Interviewer: The starting design is a nanobody with this sequence: QVQLVQSGGGLVQAGGSLRLSCAASVRLSSILLMGWYRQAPGKQRELVADIVGGSSTYYADSGKGRFTISRDNAKNTVYLQMNRLKPEDTAVYYCHAMIYNRPRPLAWGQGTQVTVSS

Its target is a GNAT family acetyltransferase from Flavobacterium: MDIQHYSDGTKGHFKATEGEQEAGIMTYSITGDHIITIEHTVGNPEFKGVGSQLLDRAVAYARANSLKIIPQCPFAKKMFDRKPEIHDVLAPEIDN

The two are predicted to dock like this:
């Protein structure tokens, strides 16, 4: 499974392909200083583990670039709840 | 259920051009990815091109340099412009979308025949 990352400085995505088929996509927006918000994740149900592989790439990207993640989409929120090992990139709560 | 309604296609001589259209039943801003697959007789369905977020495009090698995908948000429509068509481009072309927050996140158009004669 190949995952490609695209960013235009305000938003981005990770796109997964398996051979000649689109396997899934995870999208995000840059929503704060060094903060990205994962907004949507969609996977082709014929492929297993696509969402987890997409999230792994988003976590690696955040680590490499000193970013924090707000896991807004339900899949990302669930994975952060279940994986304390990725809390190094979990965005803290922010008061206005 | 998101519906994708295709138009365009048909018979064209080699070297000619066609533009395929795919209209969505929802606003394109709610669709993460739209694109085109094709299936020639006796072959597997293959990705031709896709567009993500109105700016990120991908082209398979078979059509790279000849095909252009674009979207028109006002018309809720994605287009595939196919230039310098070859007989090997003959296939049924399917519009395809990935949509968030749906029980069935994938949508497919009905297919349209493109036939390129020598």
């Amino acid at each position: 499974m190949d995952i490609q990352h695209y960013s235009d400085g305000t938003k981005g995505h990770f796109k997964a392909t398996e051979g000649e088929q689109e396997a899934g996509i995870m999208t995000y927006s840059i929503t704060g200083d060094h903060i990205i918000t994962i907004e949507h994740t969609v996977g082709n149900p014929e492929f297993k583990g696509v969402g987890s592989q997409l999230l792994d790439r988003a976590v690696a990207y955040a680590r490499a670039n000193s970013l924090k993640i707000i896991p807004q989409c339900p899949f990302a929120k669930k994975m952060f709840d279940r994986k304390p090992e990725i809390h190094d990139v979990l965005a803290p709560e922010i008061d206005n | 259920q998101v519906q994708l309604v295709q138009s365009g296609g048909g018979l064209v001589q080699a070297g000619g051009s066609l533009r395929l259209s795919c209209a969505a039943s929802v606003r394109l801003s709610s669709i993460l990815l739209m694109g085109w697959y094709r299936q020639a007789p006796g072959k597997q369905r293959e990705l031709v091109a896709d567009i993500v977020g109105g700016s990120s495009t991908y082209y398979a090698d078979s059509g790279k340099g000849r095909f252009t995908i674009s979207r028109d948000n006002a018309k809720n429509t994605v287009y595939l412009q196919m230039n310098r068509l070859k007989p090997e481009d003959t296939a049924v072309y399917y519009c395809h979308a990935m949509i968030y927050n749906r029980p069935r996140p994938l949508a497919w158009g009905q297919g349209t025949q493109v036939t390129v004669s020598s």

How does the nanobody sit?

Designer: Every structure and every edit's effect here is inferred from a computed model of the interface, not measured. Numbering runs sequentially along each chain, without an antibody scheme.

The binder lies across the target's strands. In CDR1, L32 rests on target I25, H40 and V42, and L33 on target K15, E22 and I25. In CDR2, D50 forms a salt bridge with target K15, V52 covers target H13 and I25, and S56 meets target Y6. CDR3 reaches target E22, G24, H40, V42 and N44, while the framework lies against target E20 to E22.

Interviewer: Weaker or stronger: the binder with S56L+Y100S?

Designer: Much weaker, by prediction. The edits enlarge the residue beside target Y6 and remove a CDR3 ring from target H40. Serine may be too small to replace that ring, but the variant has no reliable pose to examine. The starting design remains the incumbent, the best so far.

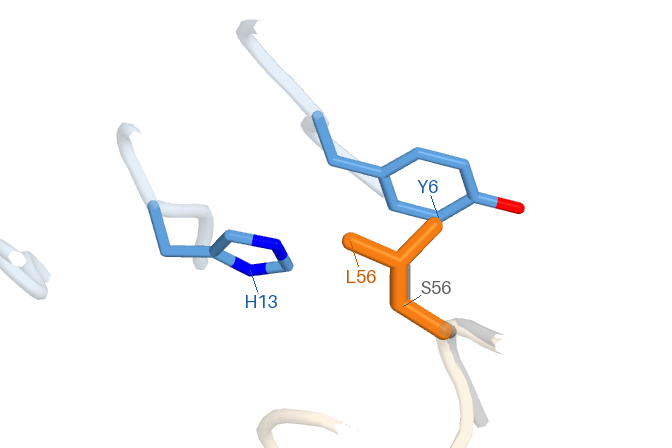
S56L overlaid on the earlier pose near target Y6 and H13, with the old side chain gray, the new one orange and target residues blue. Only one of the repeated predictions is pictured each time, with dashes for its possible hydrogen bonds; only those that persist from model to model count as bonds in the text.

Interviewer: How would you describe the impact of S56R+Y58F on binding?

Designer: Strongly negative, the model predicts. Arginine brings bulk and charge beside target Y6, while CDR2's Y58, which only grazes target K15, loses its hydroxyl. The binder's placement becomes uncertain, so contacts cannot explain the drop.

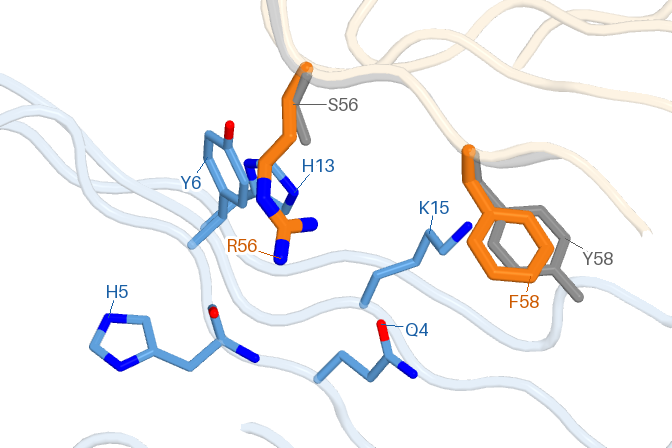
S56R+Y58F overlaid on the earlier pose near target Q4, Y6, H13 and K15.

Interviewer: Verdict on L33F+V52I?

Designer: Predicted to be very detrimental. Both original side chains lean on target I25, and both replacements are larger. Crowding is plausible, though no trustworthy structure emerges to show it.

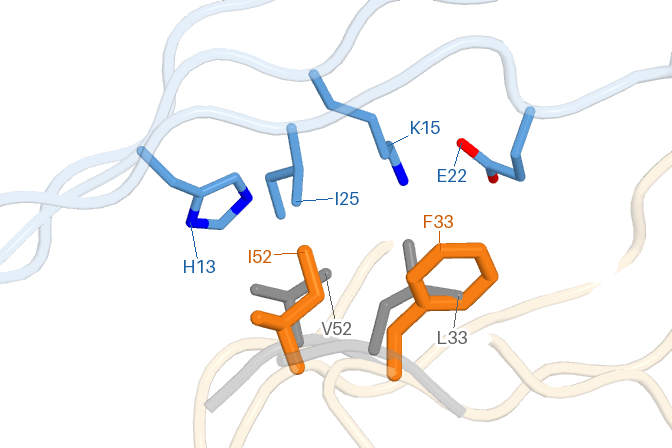
L33F+V52I with target H13, K15, E22 and I25.

Interviewer: After L32H+V52N, does binding go down?

Designer: Yes, predicted binding falls steeply. Two hydrophobic residues around target I25 turn polar, and the model cannot place the binder convincingly. Burying polar groups without hydrogen-bond partners is costly, which may be the trouble.

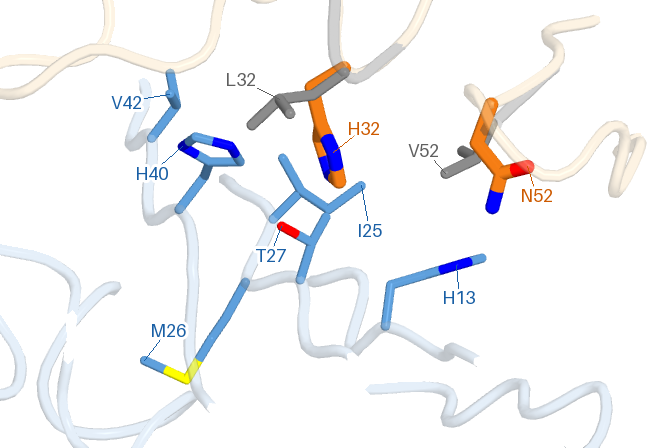
L32H+V52N superimposed on the earlier pose near target H13, I25, H40 and V42.

Interviewer: Does the L33F+L106P variant gain or lose affinity?

Designer: It loses a great deal of predicted affinity. Phenylalanine again replaces the leucine against target K15, E22 and I25, while proline constrains CDR3 where it meets target N44. With no dependable pose, either could be responsible.

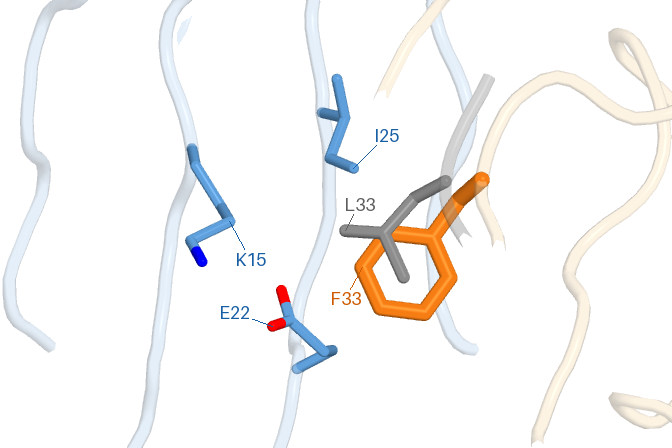
L33F with target K15, E22 and I25.

Interviewer: How does D50M+V52I alter the interaction?

Designer: The modelled interaction is greatly diminished. Methionine cannot keep the salt bridge to target K15, and isoleucine adds bulk over target H13 and I25. Both may fit poorly, but the geometry is too uncertain to say.

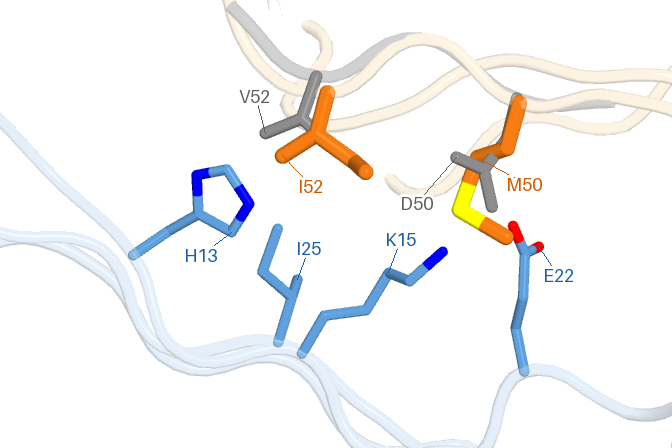
D50M+V52I overlaid on the earlier pose near target H13, K15, E22 and I25.

Interviewer: Weaker or stronger with V52S+Y100Q?

Designer: Far weaker in the prediction. Valine on target H13 and I25 and tyrosine on target H40 give way to smaller, polar residues. Lost nonpolar surface is a reasonable guess, without a settled pose to confirm it.

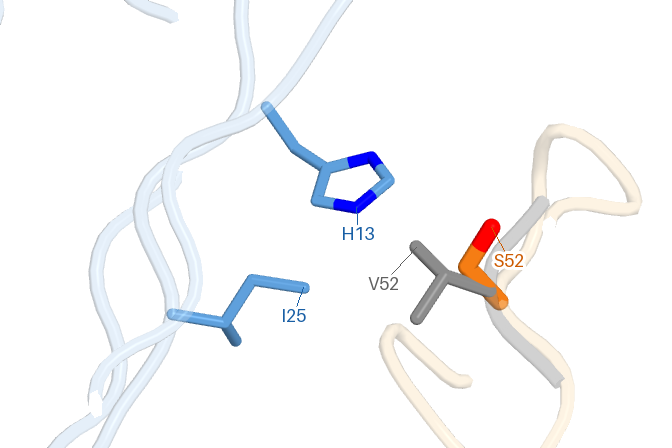
V52S superimposed on the earlier pose near target H13 and I25.

Interviewer: What impact does L32Y+Y100F have?

Designer: A large negative one, as computed. Tyrosine may be too bulky for the leucine's place among target I25, H40 and V42, and binder position 100 also loses its hydroxyl. No clear binding arrangement emerges, and the starting design is still the incumbent.

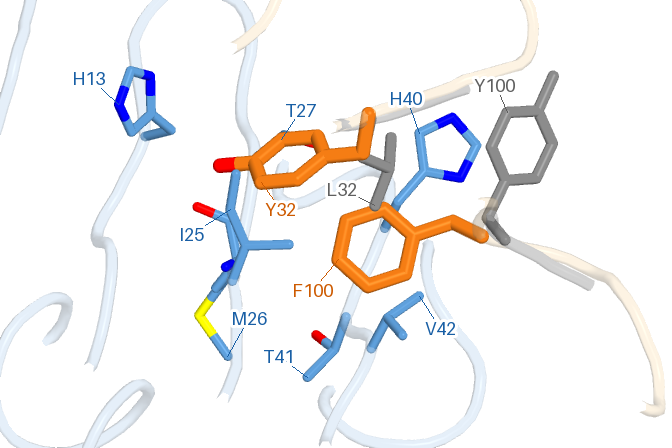
L32Y+Y100F overlaid on the earlier pose near target I25, T27, H40 and V42.

Interviewer: Verdict on S56F+Y100I?

Designer: Beneficial, by prediction. Where serine meets only target Y6, F56 spreads across target Y6, S7, D8, K11, G12 and H13. Binder I100 keeps the contact with target H40, so that contact needs no ring. The broader packing may explain the gain, but neither edit is tested alone. Both enter the new incumbent.

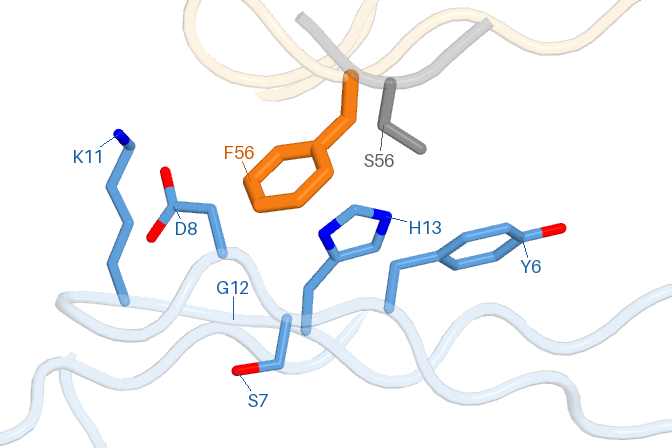
S56F with target Y6, S7, D8, K11, G12 and H13.

Interviewer: Does binding go down after D50S+F56S?

Designer: No, it is predicted to go up. Binder D50 pairs with target K15 but also sits near the negative target E22. Serine gives up the salt bridge and hydrogen-bonds to that glutamate instead. Binder position 56 returns to touching just target Y6.

Elsewhere, binder Y58 gains packing against target Q4 and a hydrogen bond to target H13, and binder L33 gains contact with target K15, though binder Y37 loses a hydrogen bond to target E22. Relieved repulsion and these new contacts may outweigh the losses. This variant becomes the incumbent.

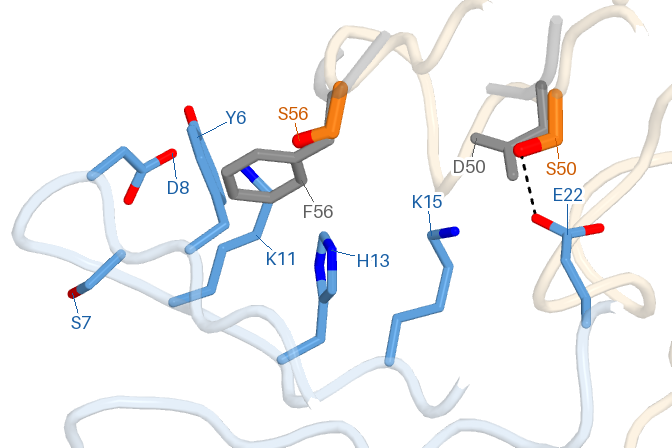
D50S+F56S with target Y6, H13, K15 and E22.

Interviewer: Tell me whether V52H+P105I gains or loses affinity.

Designer: It loses heavily in predicted affinity. Histidine puts a polar ring where valine meets target H13 and I25, and isoleucine removes a rigid CDR3 proline by target V42. Poor fit or a looser loop could matter, but the model offers no credible placement.

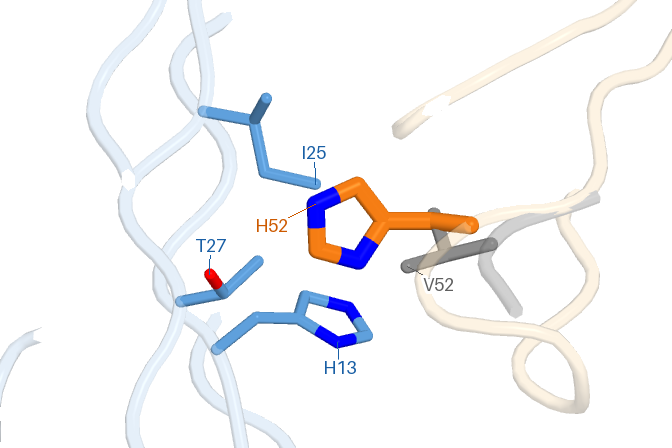
V52H overlaid on the earlier pose near target H13, I25 and T27.

Interviewer: How does S56K+Y58T change the interaction?

Designer: It is sharply diminished in the model. Threonine is probably too short to reproduce the tyrosine's contacts with target Q4, H13 and K15, and lysine adds charge beside target Y6. The pose is unreliable, so the cause stays open.

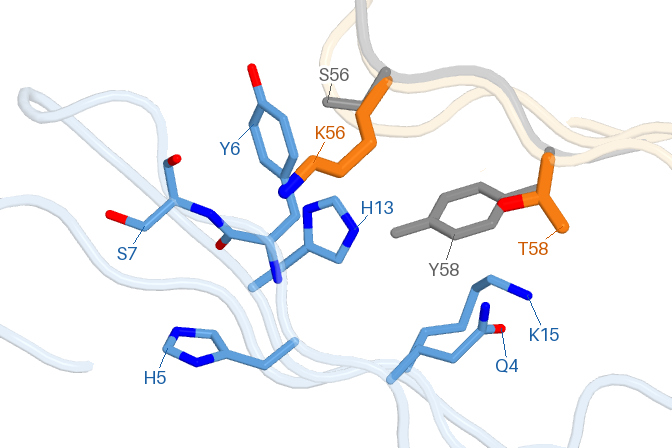
S56K+Y58T superimposed on the earlier pose near target Q4, Y6, H13 and K15.

Interviewer: Weaker or stronger with G53D+P103E?

Designer: Stronger, as predicted. Neither original residue has a lasting contact with the target. D53 in CDR2 now lies against target K11 and forms a salt bridge with it, while E103 in CDR3 finds no steady partner. Binder P105 eases off target V42. The new charge pair is the likeliest explanation, though it is not isolated. Both edits join the incumbent.

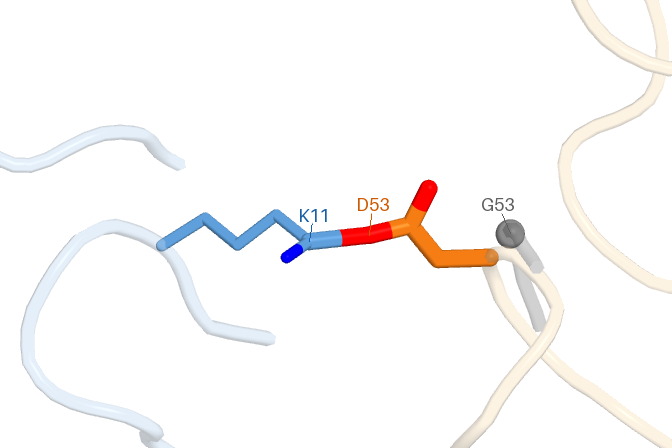
G53D with target K11.

Interviewer: How would you describe the impact of S50D+E103P?

Designer: Strongly negative for predicted binding. Binder D50 regains its salt bridge to target K15, along with its closeness to the like charge of target E22. Binder Y58 loses its packing on target Q4 and hydrogen bond to target H13, and binder R45 loses a backbone hydrogen bond to target Q21.

New contacts from binder L32 to target T27 and binder Y37 to target E22 do not compensate. Since binder position 103 has no steady contact either way, I suspect the aspartate. The incumbent stands.

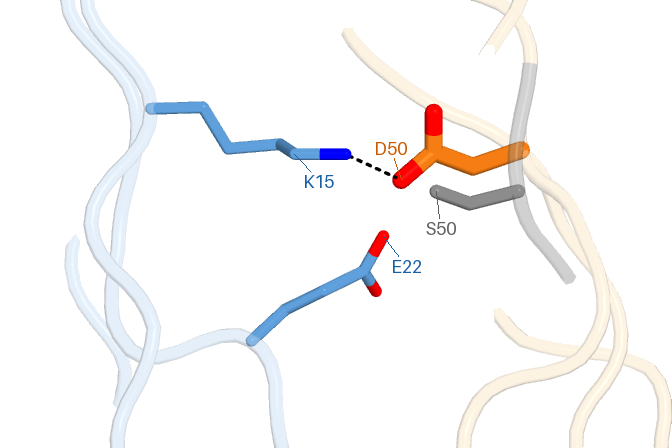
S50D with target K15 and E22.

Interviewer: Verdict on L33S+I100L?

Designer: Detrimental in the prediction, though less severely. Binder S33 hydrogen-bonds to target E22 but gives up leucine's packing against target K15 and E22, while binder L100 still meets target H40. Among other shifts, binder V52 gains contact with target K15, M98 leaves target E22, and R45 loses its bond to target Q21. The new hydrogen bond may not repay the lost packing. Neither edit is kept.

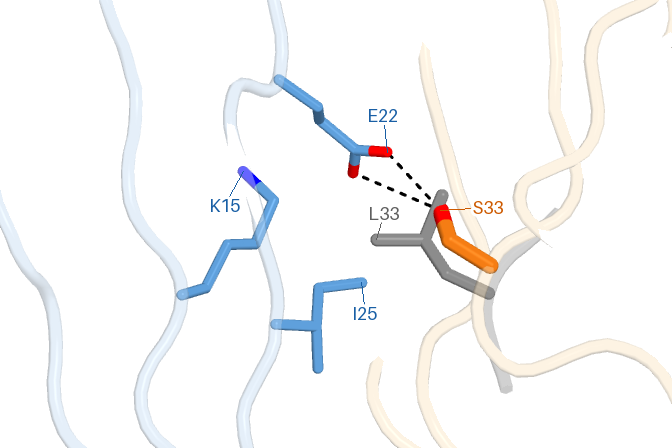
L33S with target K15, E22 and I25.

Interviewer: After Y58K+P105A, does binding go down?

Designer: Yes, predicted binding drops a long way. Lysine only brushes target Q4, K15 and T17, losing the tyrosine's packing and its hydrogen bond to target H13. Framework contacts with target E20 and Q21 also go. Binder position 105 merely skims target V42 before and after, so losing the tyrosine probably matters more.

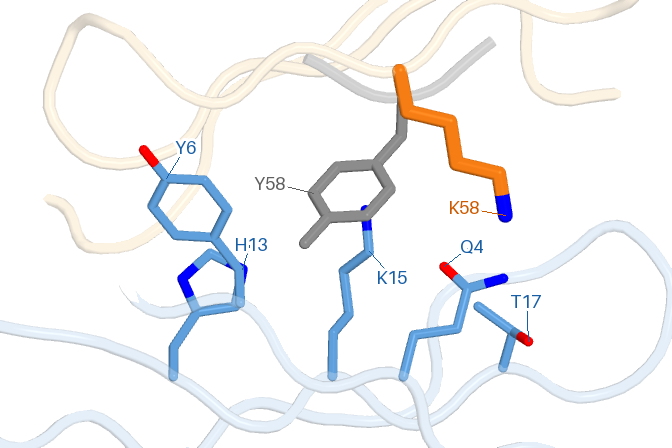
Y58K with target Q4, Y6, H13, K15 and T17.

Interviewer: Which design comes out best overall?

Designer: The incumbent carrying D50S+G53D+Y100I+P103E, with position 56 back at serine. It is predicted to bind far better than the start, with moderate confidence in its interface. Its sequence is: QVQLVQSGGGLVQAGGSLRLSCAASVRLSSILLMGWYRQAPGKQRELVASIVDGSSTYYADSGKGRFTISRDNAKNTVYLQMNRLKPEDTAVYYCHAMIINRERPLAWGQGTQVTVSS

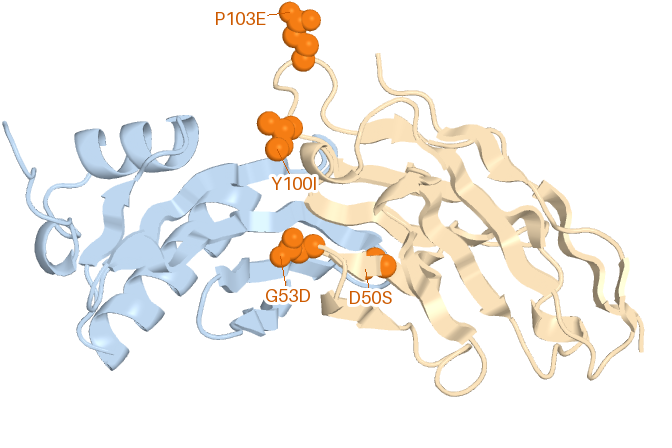
The whole final complex, with the target pale blue, the binder pale orange and side chains that differ from the start as orange spheres.

Interviewer: What does this target want from a binder?

Designer: The predictions favor moderately sized hydrophobic side chains over its strands: binder L32 and V52 around target I25, L33 against target K15 and E22, and I100 on target H40. Binder M98, L106 and the framework along target E20 to E22 supply further contacts.

In CDR2, they favor a small, neutral hydrogen-bond donor at position 50 facing target E22, an acid at 53 facing target K11, and tyrosine at 58 reaching target Q4, H13 and K15. Both serine and phenylalanine at 56 appear in improved variants.

They argue against aspartate at binder position 50, whose salt bridge comes with a repulsive neighbor, and against rings at 32 or 33, positive charge at 56, small or flexible polar residues at 100, and replacing V52 or Y58. Every variant pairs its edits, so each preference for a single position remains an inference.